The binder covers a patch of the tail completion protein built largely from β-strands, with hydrophobic side chains on its face, a strand edge open to backbone hydrogen bonds, and loops around the rim.

Target sequence: MTPSTVRDNLKTSLQAITGLRVFDYVPDSTNIPTNNAFAIVGQLTMNYDFTLNRGFDSATCQVIVVVGRMSERNGQERLDGLLASSGSTSIKTAIEADKTLSGAVQTLRVVSASPGTITSANIDYLSYQYAVELIG

Starting binder, an 81-residue minibinder: SRREDLKARLKRYAEDPEYGPVFFVMWWLMMQERGKLPADGPFSLRNQVLDDETIQLMLDLMDEEDLERMLRFMEEMAANQ

Predicted complex (target, then binder):
């Protein structure tokens, strides 16, 4: 798999979620943070020739999602939609809608989402760290 | 010095309530990629407070190349508002 293509295609899949701003190293047209939700696609951790037949690589990737201030009802409701295993705002659904990332990998899946908080200037933000596994 | 100038420019983003979360997440991912996250450091995606001491440590852990990369990212985000 080609890491830059995988990251670009993950960004494209996430951009299908309305109101989610998606970044990697170089954001290109974002207005931060008017809706208070963003996702950053992390780097791939590669394991070359990992499969039983040694013909495929494996990788993991983090996607970090941060949603609005914790004191806002809309922030928690929005987070619930993002975390759901299905639905139009589900991070898992958006990523897994193209399980080959247009041929960049053989398959992928979203393994888990871990909750967190980030406090900036006394404002608490809800966050989730998604783990994505890829084979190709 | 060039390094101190870069730190000062980045500090403004790290202290901003709207940019602070983006700064932290991008910094964390970059430092993890480069193997520079301290194992015993005060950084966590589970619960992070961006107080002045934490922000200063984040800036101090970055070499000049790291600072330039982070600053380019933050400046390009800001220019698109």
């Amino acid at each position: 798999m080609t890491p830059s293509t995988v990251r670009d295609n993950l960004k494209t899949s996430l951009q299908a979620i309305t109101g989610l701003r998606v970044f990697d190293y170089v954001p290109d047209s974002t207005n931060i943070p008017t809706n208070n939700a963003f996702a950053i696609v992390g780097q791939l951790t590669m394991n070359y020739d990992f499969t039983l037949n040694r013909g495929f690589d494996s990788a993991t990737c983090q996607v970090i999602v941060v949603v609005g201030r914790m004191s806002e009802r809309n922030g928690q409701e929005r987070l619930d939609g993002l975390l759901a295993s299905s639905g139009s705002t589900s991070i898992k659904t958006a990523i897994e809608a193209d399980k080959t990332l247009s041929g960049a990998v053989q398959t992928l899946r979203v393994v888990s989402a871990s909750p967190g908080t980030i406090t900036s200037a006394n404002i608490d933000y809800l966050s989730y760290q998604y783990a994505v596994e890829l084979i190709g | 010095s060039r390094r101190e100038d870069l730190k000062a420019r980045l500090k403004r983003y790290a202290e901003d309530p709207e940019y602070g979360p983006v700064f932290f997440v991008m910094w964390w991912l970059m430092m993890q990629e480069r193997g520079k996250l301290p194992a015993d450091g005060p950084f966590s995606l589970r619960n992070q407070v961006l107080d002045d001491e934490t922000i200063q440590l984040m800036l101090d852990l970055m070499d000049e190349e790291d600072l330039e990369r982070m600053l380019r990212f933050m400046e390009e985000m800001a220019a698109n508002q």

The binder's second helix lies across the target's Phe38, Ile40 and Ile64, a short strand pairs with target Thr117 and Thr119, and the fourth helix reaches target Phe23, Tyr25 and Pro27. All structures and binding effects here come from computation, not experiment. Each step mutates the best design so far and is compared with it; residues are the binder's unless assigned to the target.

## Step 1: Positions 24 and 73

Phe24→Tyr with Phe73→Gln is predicted to bind more weakly. Tyr24 still rests on target Ile118. Gln73 hydrogen-bonds to the backbone of target Tyr25 but leaves target Phe23, so the new polar contact may not repay the lost aromatic packing.

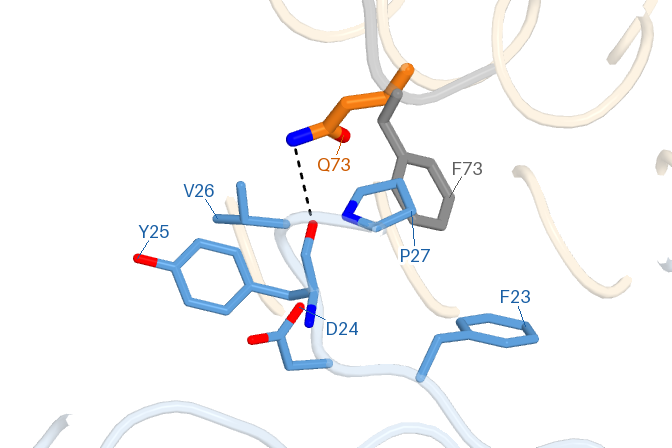
Phe73→Gln beside target Phe23, Tyr25 and Pro27, with the old side chain gray, the new one orange and target residues blue. Each close-up shows one of several predicted models, with close polar atoms joined by dashes; a bond that most other predictions lack is treated as absent in the text.

## Step 2: Positions 46 and 47

Arg46→Lys and Asn47→Val bring a large predicted loss, with no reliable binding pose. Both original residues hydrogen-bond to target Thr117, Arg46 through its backbone. Disturbed strand pairing is a possible, unconfirmed cause.

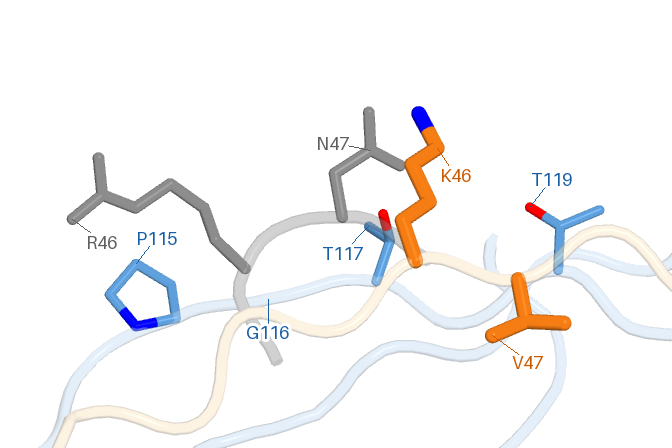
Arg46→Lys and Asn47→Val, overlaid on the earlier pose near target Thr117 and Thr119.

## Step 3: Positions 15 and 26

Glu15→Ile with Met26→Thr leaves predicted affinity about level. Position 15 only grazes the target. The shorter Thr26 keeps target Tyr25 but no longer reaches target Ile40, while Met30 settles against that tyrosine, perhaps compensating.

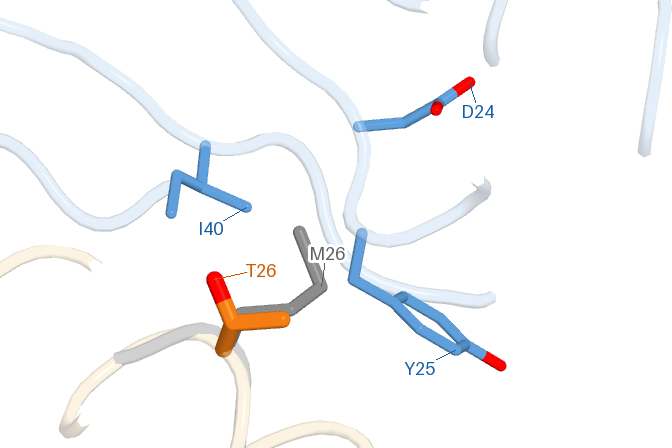
Met26→Thr near target Tyr25 and Ile40.

## Step 4: Positions 18 and 73

With Glu18→Met and Phe73→Tyr, predicted binding hardly changes. Position 18 stays peripheral, and Tyr73 preserves the ring's packing against target Phe23 and Pro27. The starting design remains the best so far.

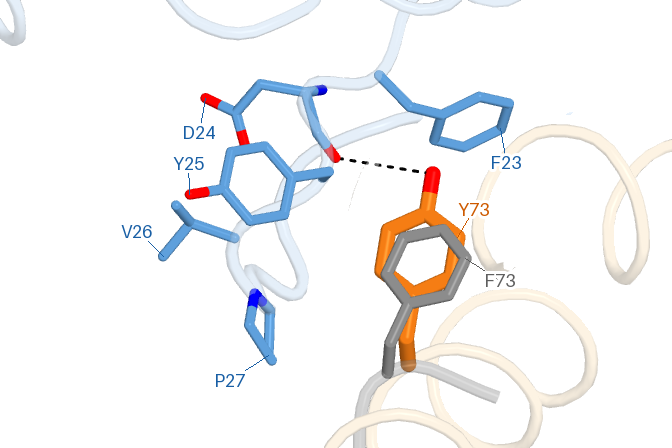
Phe73→Tyr beside target Phe23 and Pro27.

## Step 5: Positions 22 and 47

Val22→Phe plus Asn47→Gly is expected to be a far weaker binder, and its placement is uncertain. A bulky ring might crowd target Phe38, where valine fits, or flexible glycine might loosen the strand at target Thr117.

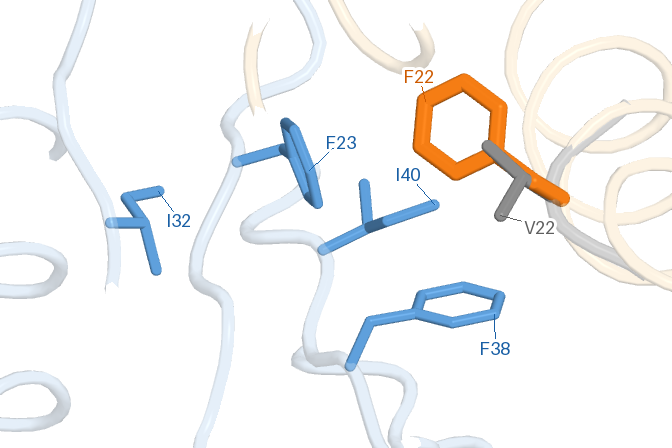
Val22→Phe near target Phe38 and Ile40.

## Step 6: Positions 22, 28 and 47

Val22→Ala, Trp28→Tyr and Asn47→Arg together are predicted to bind about as well. Alanine still touches target Phe38, but Tyr28 leaves target Gln62 and Arg47 loses the hydrogen bond to target Thr117. Neither contact seems essential, though new packing by Pro17, Pro21 and Glu76 may offset their loss.

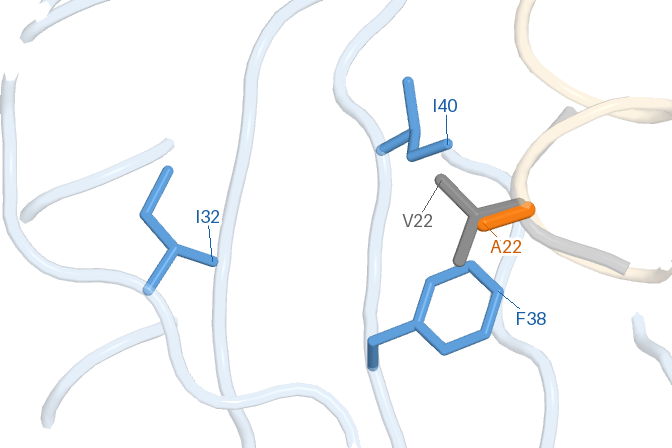
Val22→Ala near target Phe38 and Ile40.

## Step 7: Positions 18 and 48

Predicted affinity falls sharply with Glu18→Val and Gln48→Tyr, and no dependable pose emerges. Glu18 is marginal, whereas Gln48 pairs with the backbone of target Thr117 and Thr119. That makes position 48 the likelier cause, although tyrosine could in principle form the same bonds.

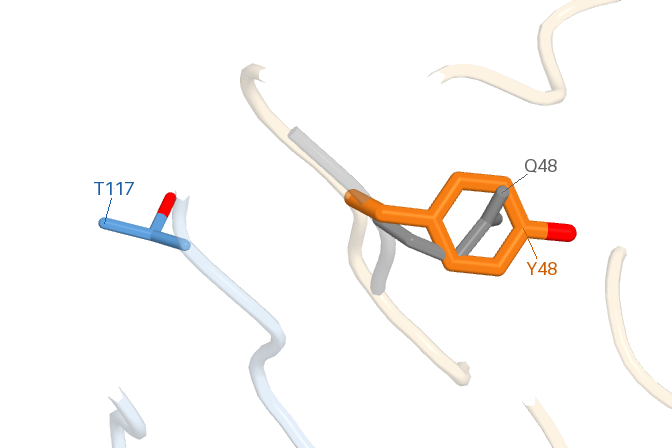
Gln48→Tyr beside target Thr117.

## Step 8: Positions 21, 32 and 73

Pro21→Ala, Gln32→Asp and Phe73→Ile give a predicted loss. Ala21 no longer touches target Ser120, the shorter Asp32 drops the hydrogen bond to target Gln62, and Ile73 misses target Phe23. Leu29, Leu45 and Leu50 also lose packing, so the cost may be spread widely.

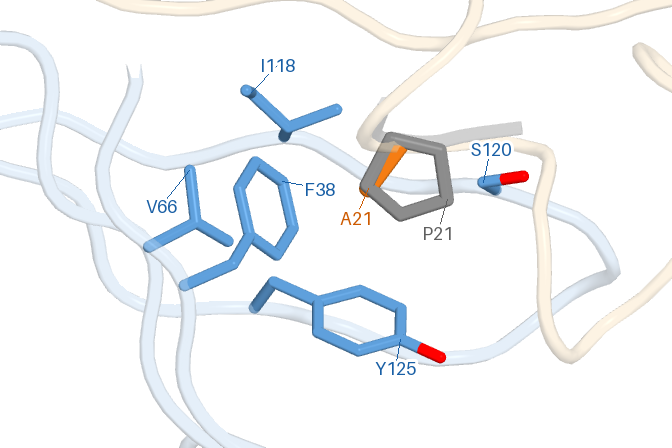
Pro21→Ala among target Phe38, Ser120 and Tyr125.

## Step 9: Positions 18 and 28

Glu18→Asp with Trp28→Tyr is expected to bind much as before. Neither new residue holds a lasting contact. As in step 6, the packing of tryptophan on target Gln62 appears dispensable.

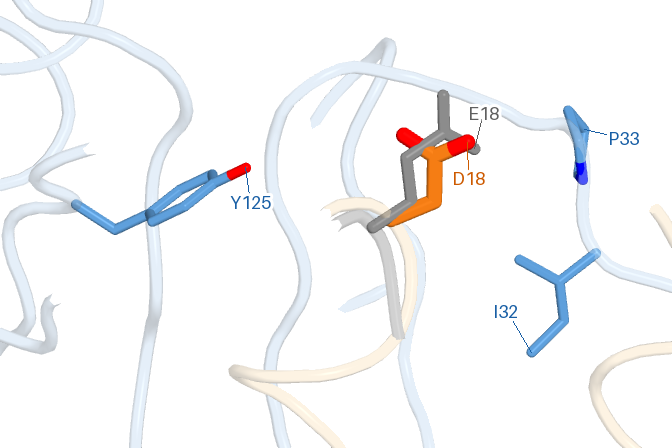
Glu18→Asp near target Pro33 and Tyr125.

## Step 10: Positions 33 and 45

Glu33→Pro with Leu45→Met is predicted to bind more tightly. Proline gives up glutamate's hydrogen bond to target Gln43, methionine keeps leucine's contacts with target Ile64 and Gln129, and Trp28 now hydrogen-bonds to target Gln62. Flexible methionine may fit more snugly, or proline may reshape the helix end. Both mutations are carried forward.

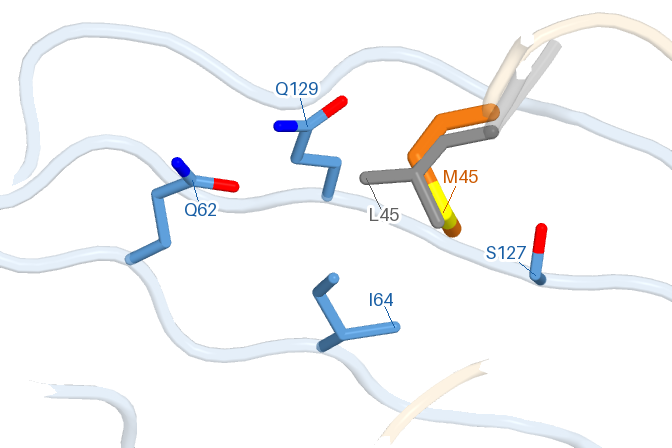
Leu45→Met beside target Ile64 and Gln129.

## Step 11: Positions 18 and 50

Glu18→Arg and Leu50→Phe are predicted to bind much worse. Arg18 loses the light contacts of glutamate. Phe50 keeps its backbone bond to target Thr119 but loses target Ile118, and Val49 slips off that threonine, suggesting that the ring fits poorly beside the strand.

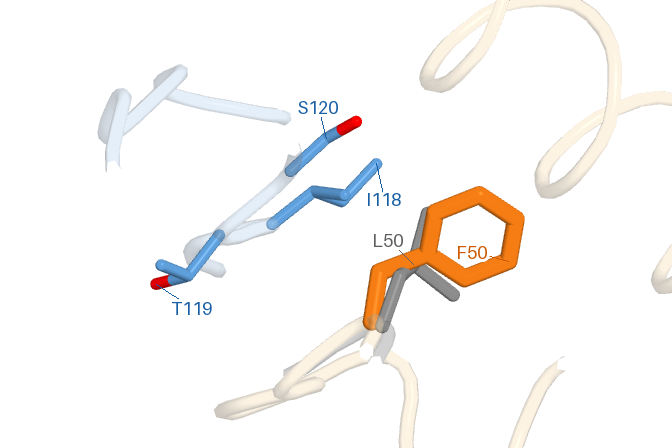
Leu50→Phe beside target Ile118, Thr119 and Ser120.

## Step 12: Positions 20, 25 and 49

Gly20→Lys, Val25→Asn and Val49→Leu produce a large predicted loss and no trustworthy pose. Val25 sits on target Phe38, Ile40 and Ile64, a hydrophobic patch offering asparagine's amide little. Extra bulk near target Ser120 and Thr119, from lysine and leucine respectively, could also contribute.

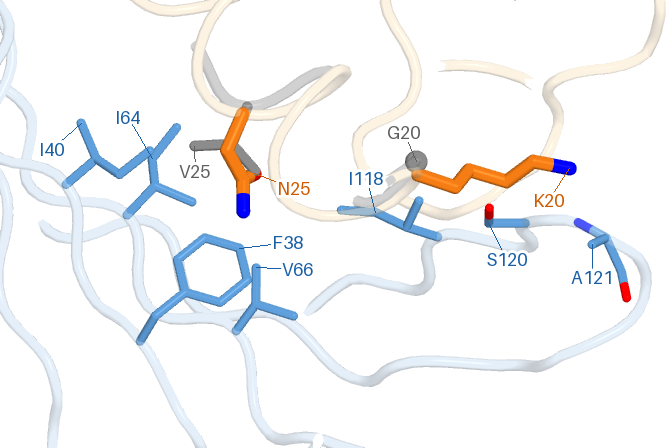
Val25→Asn and Gly20→Lys, overlaid on the earlier pose near target Phe38, Ile40, Ile64 and Ser120.

## Step 13: Positions 19, 45 and 46

With Tyr19→Leu, Met45→Val and Arg46→Leu, predicted affinity falls steeply. Leu19 loses only a glancing contact, Val45 retains methionine's partners, and Leu46 still pairs with target Thr117 while adding packing on target Ser114. These contacts explain little, though Val25, Trp28 and Leu29 all lose interactions, hinting at a shifted helix.

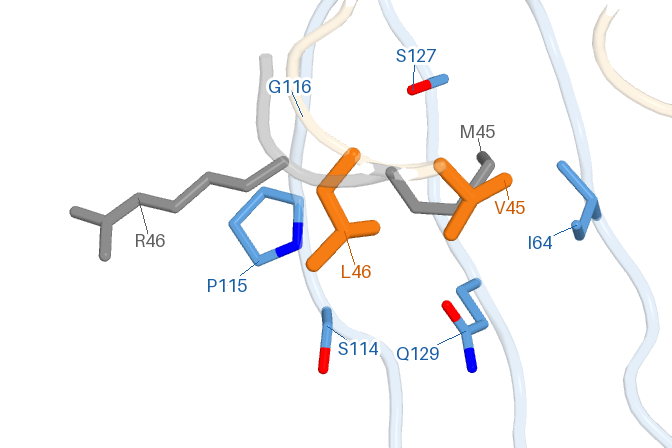
Met45→Val and Arg46→Leu near target Ile64, Ser114 and Gln129.

## Step 14: Positions 26 and 28

Met26→Tyr with Trp28→Phe is essentially neutral for predicted binding. Tyr26 exchanges packing on target Ile40 for a hydrogen bond to the backbone of target Tyr25. Phe28, lacking tryptophan's NH, trades the bond to target Gln62 for packing on target Ile64. The step 10 design stays.

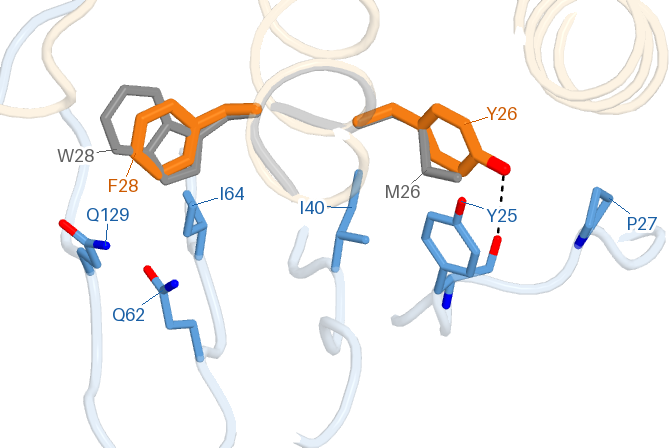
Met26→Tyr and Trp28→Phe near target Tyr25, Ile40, Gln62 and Ile64.

## Step 15: Positions 29 and 73

Leu29→Tyr plus Phe73→Asn is expected to be a much weaker binder. Tyr29 keeps leucine's packing but loses its backbone hydrogen bond to target Gln43, and Val25, Met26 and Trp28 lose contacts, as if the ring displaced the helix. Asn73 bonds to the backbone of target Tyr25, as glutamine does in step 1.

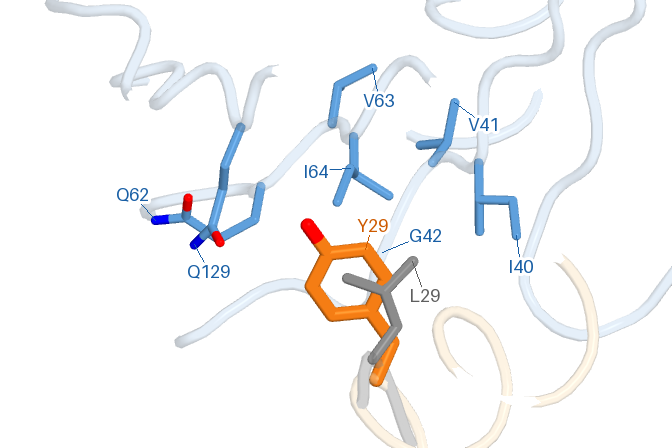
Leu29→Tyr among target Ile40, Gly42, Gln62 and Ile64.

## Step 16: Positions 29, 47 and 77

Leu29→Asp, Asn47→His and Met77→Leu yield a predicted gain. Aspartate leaves target Ile40 and Ile64 but hydrogen-bonds to target Tyr25, Gln62 and the Gln43 backbone, while Trp28 and Gln32 lose their bonds to that Gln62. His47 restores a hydrogen bond to target Thr117, and Leu77 stays on target Phe23. The polar partners around position 29 plausibly suit a small carboxylate, but no mutation is tested alone. All three are kept.

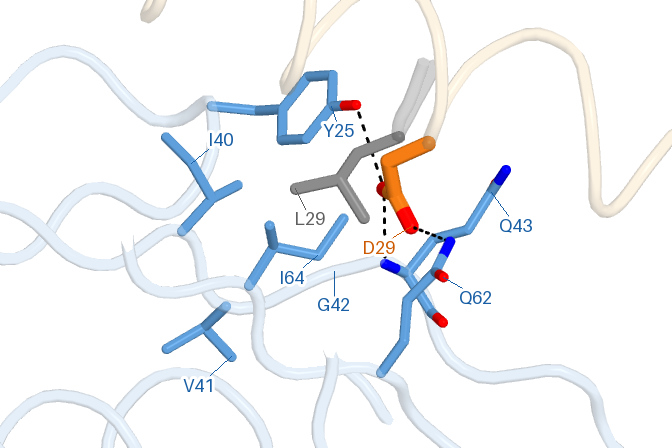
Leu29→Asp among target Tyr25, Gly42, Gln43 and Gln62.

## What the predictions favor

The best design overall carries Leu29→Asp, Glu33→Pro, Leu45→Met, Asn47→His and Met77→Leu. It has a confidently modelled interface and is predicted to bind far better than the start.

Final sequence: SRREDLKARLKRYAEDPEYGPVFFVMWWDMMQPRGKLPADGPFSMRHQVLDDETIQLMLDLMDEEDLERMLRFMEELAANQ

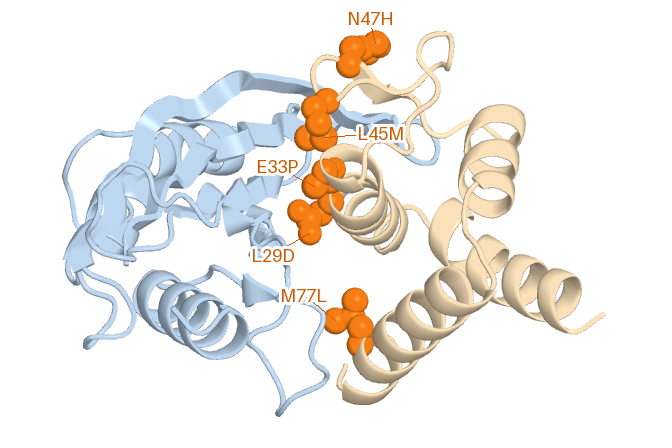
The final complex, with the target pale blue, the binder pale orange and side chains that differ from the start as orange spheres.

The predictions favor compact nonpolar residues at binder positions 21, 22 and 25 over target Phe38 and Ile40, with Phe24 and Leu50 on target Ile118 and methionine at 45 on target Ile64. They also favor backbone pairing from positions 46 to 50 with target Thr117 and Thr119, a hydrogen-bonding side chain such as histidine at 47, aspartate at 29 among target Tyr25, Gln43 and Gln62, and an aromatic ring at 73 by target Phe23. Positions 26 and 28 appear permissive.

The features to avoid, each seen only alongside other mutations, are large rings at 22, 29, 48 or 50, a polar residue at 25, valine or glycine at 47, and loss of the ring at 73.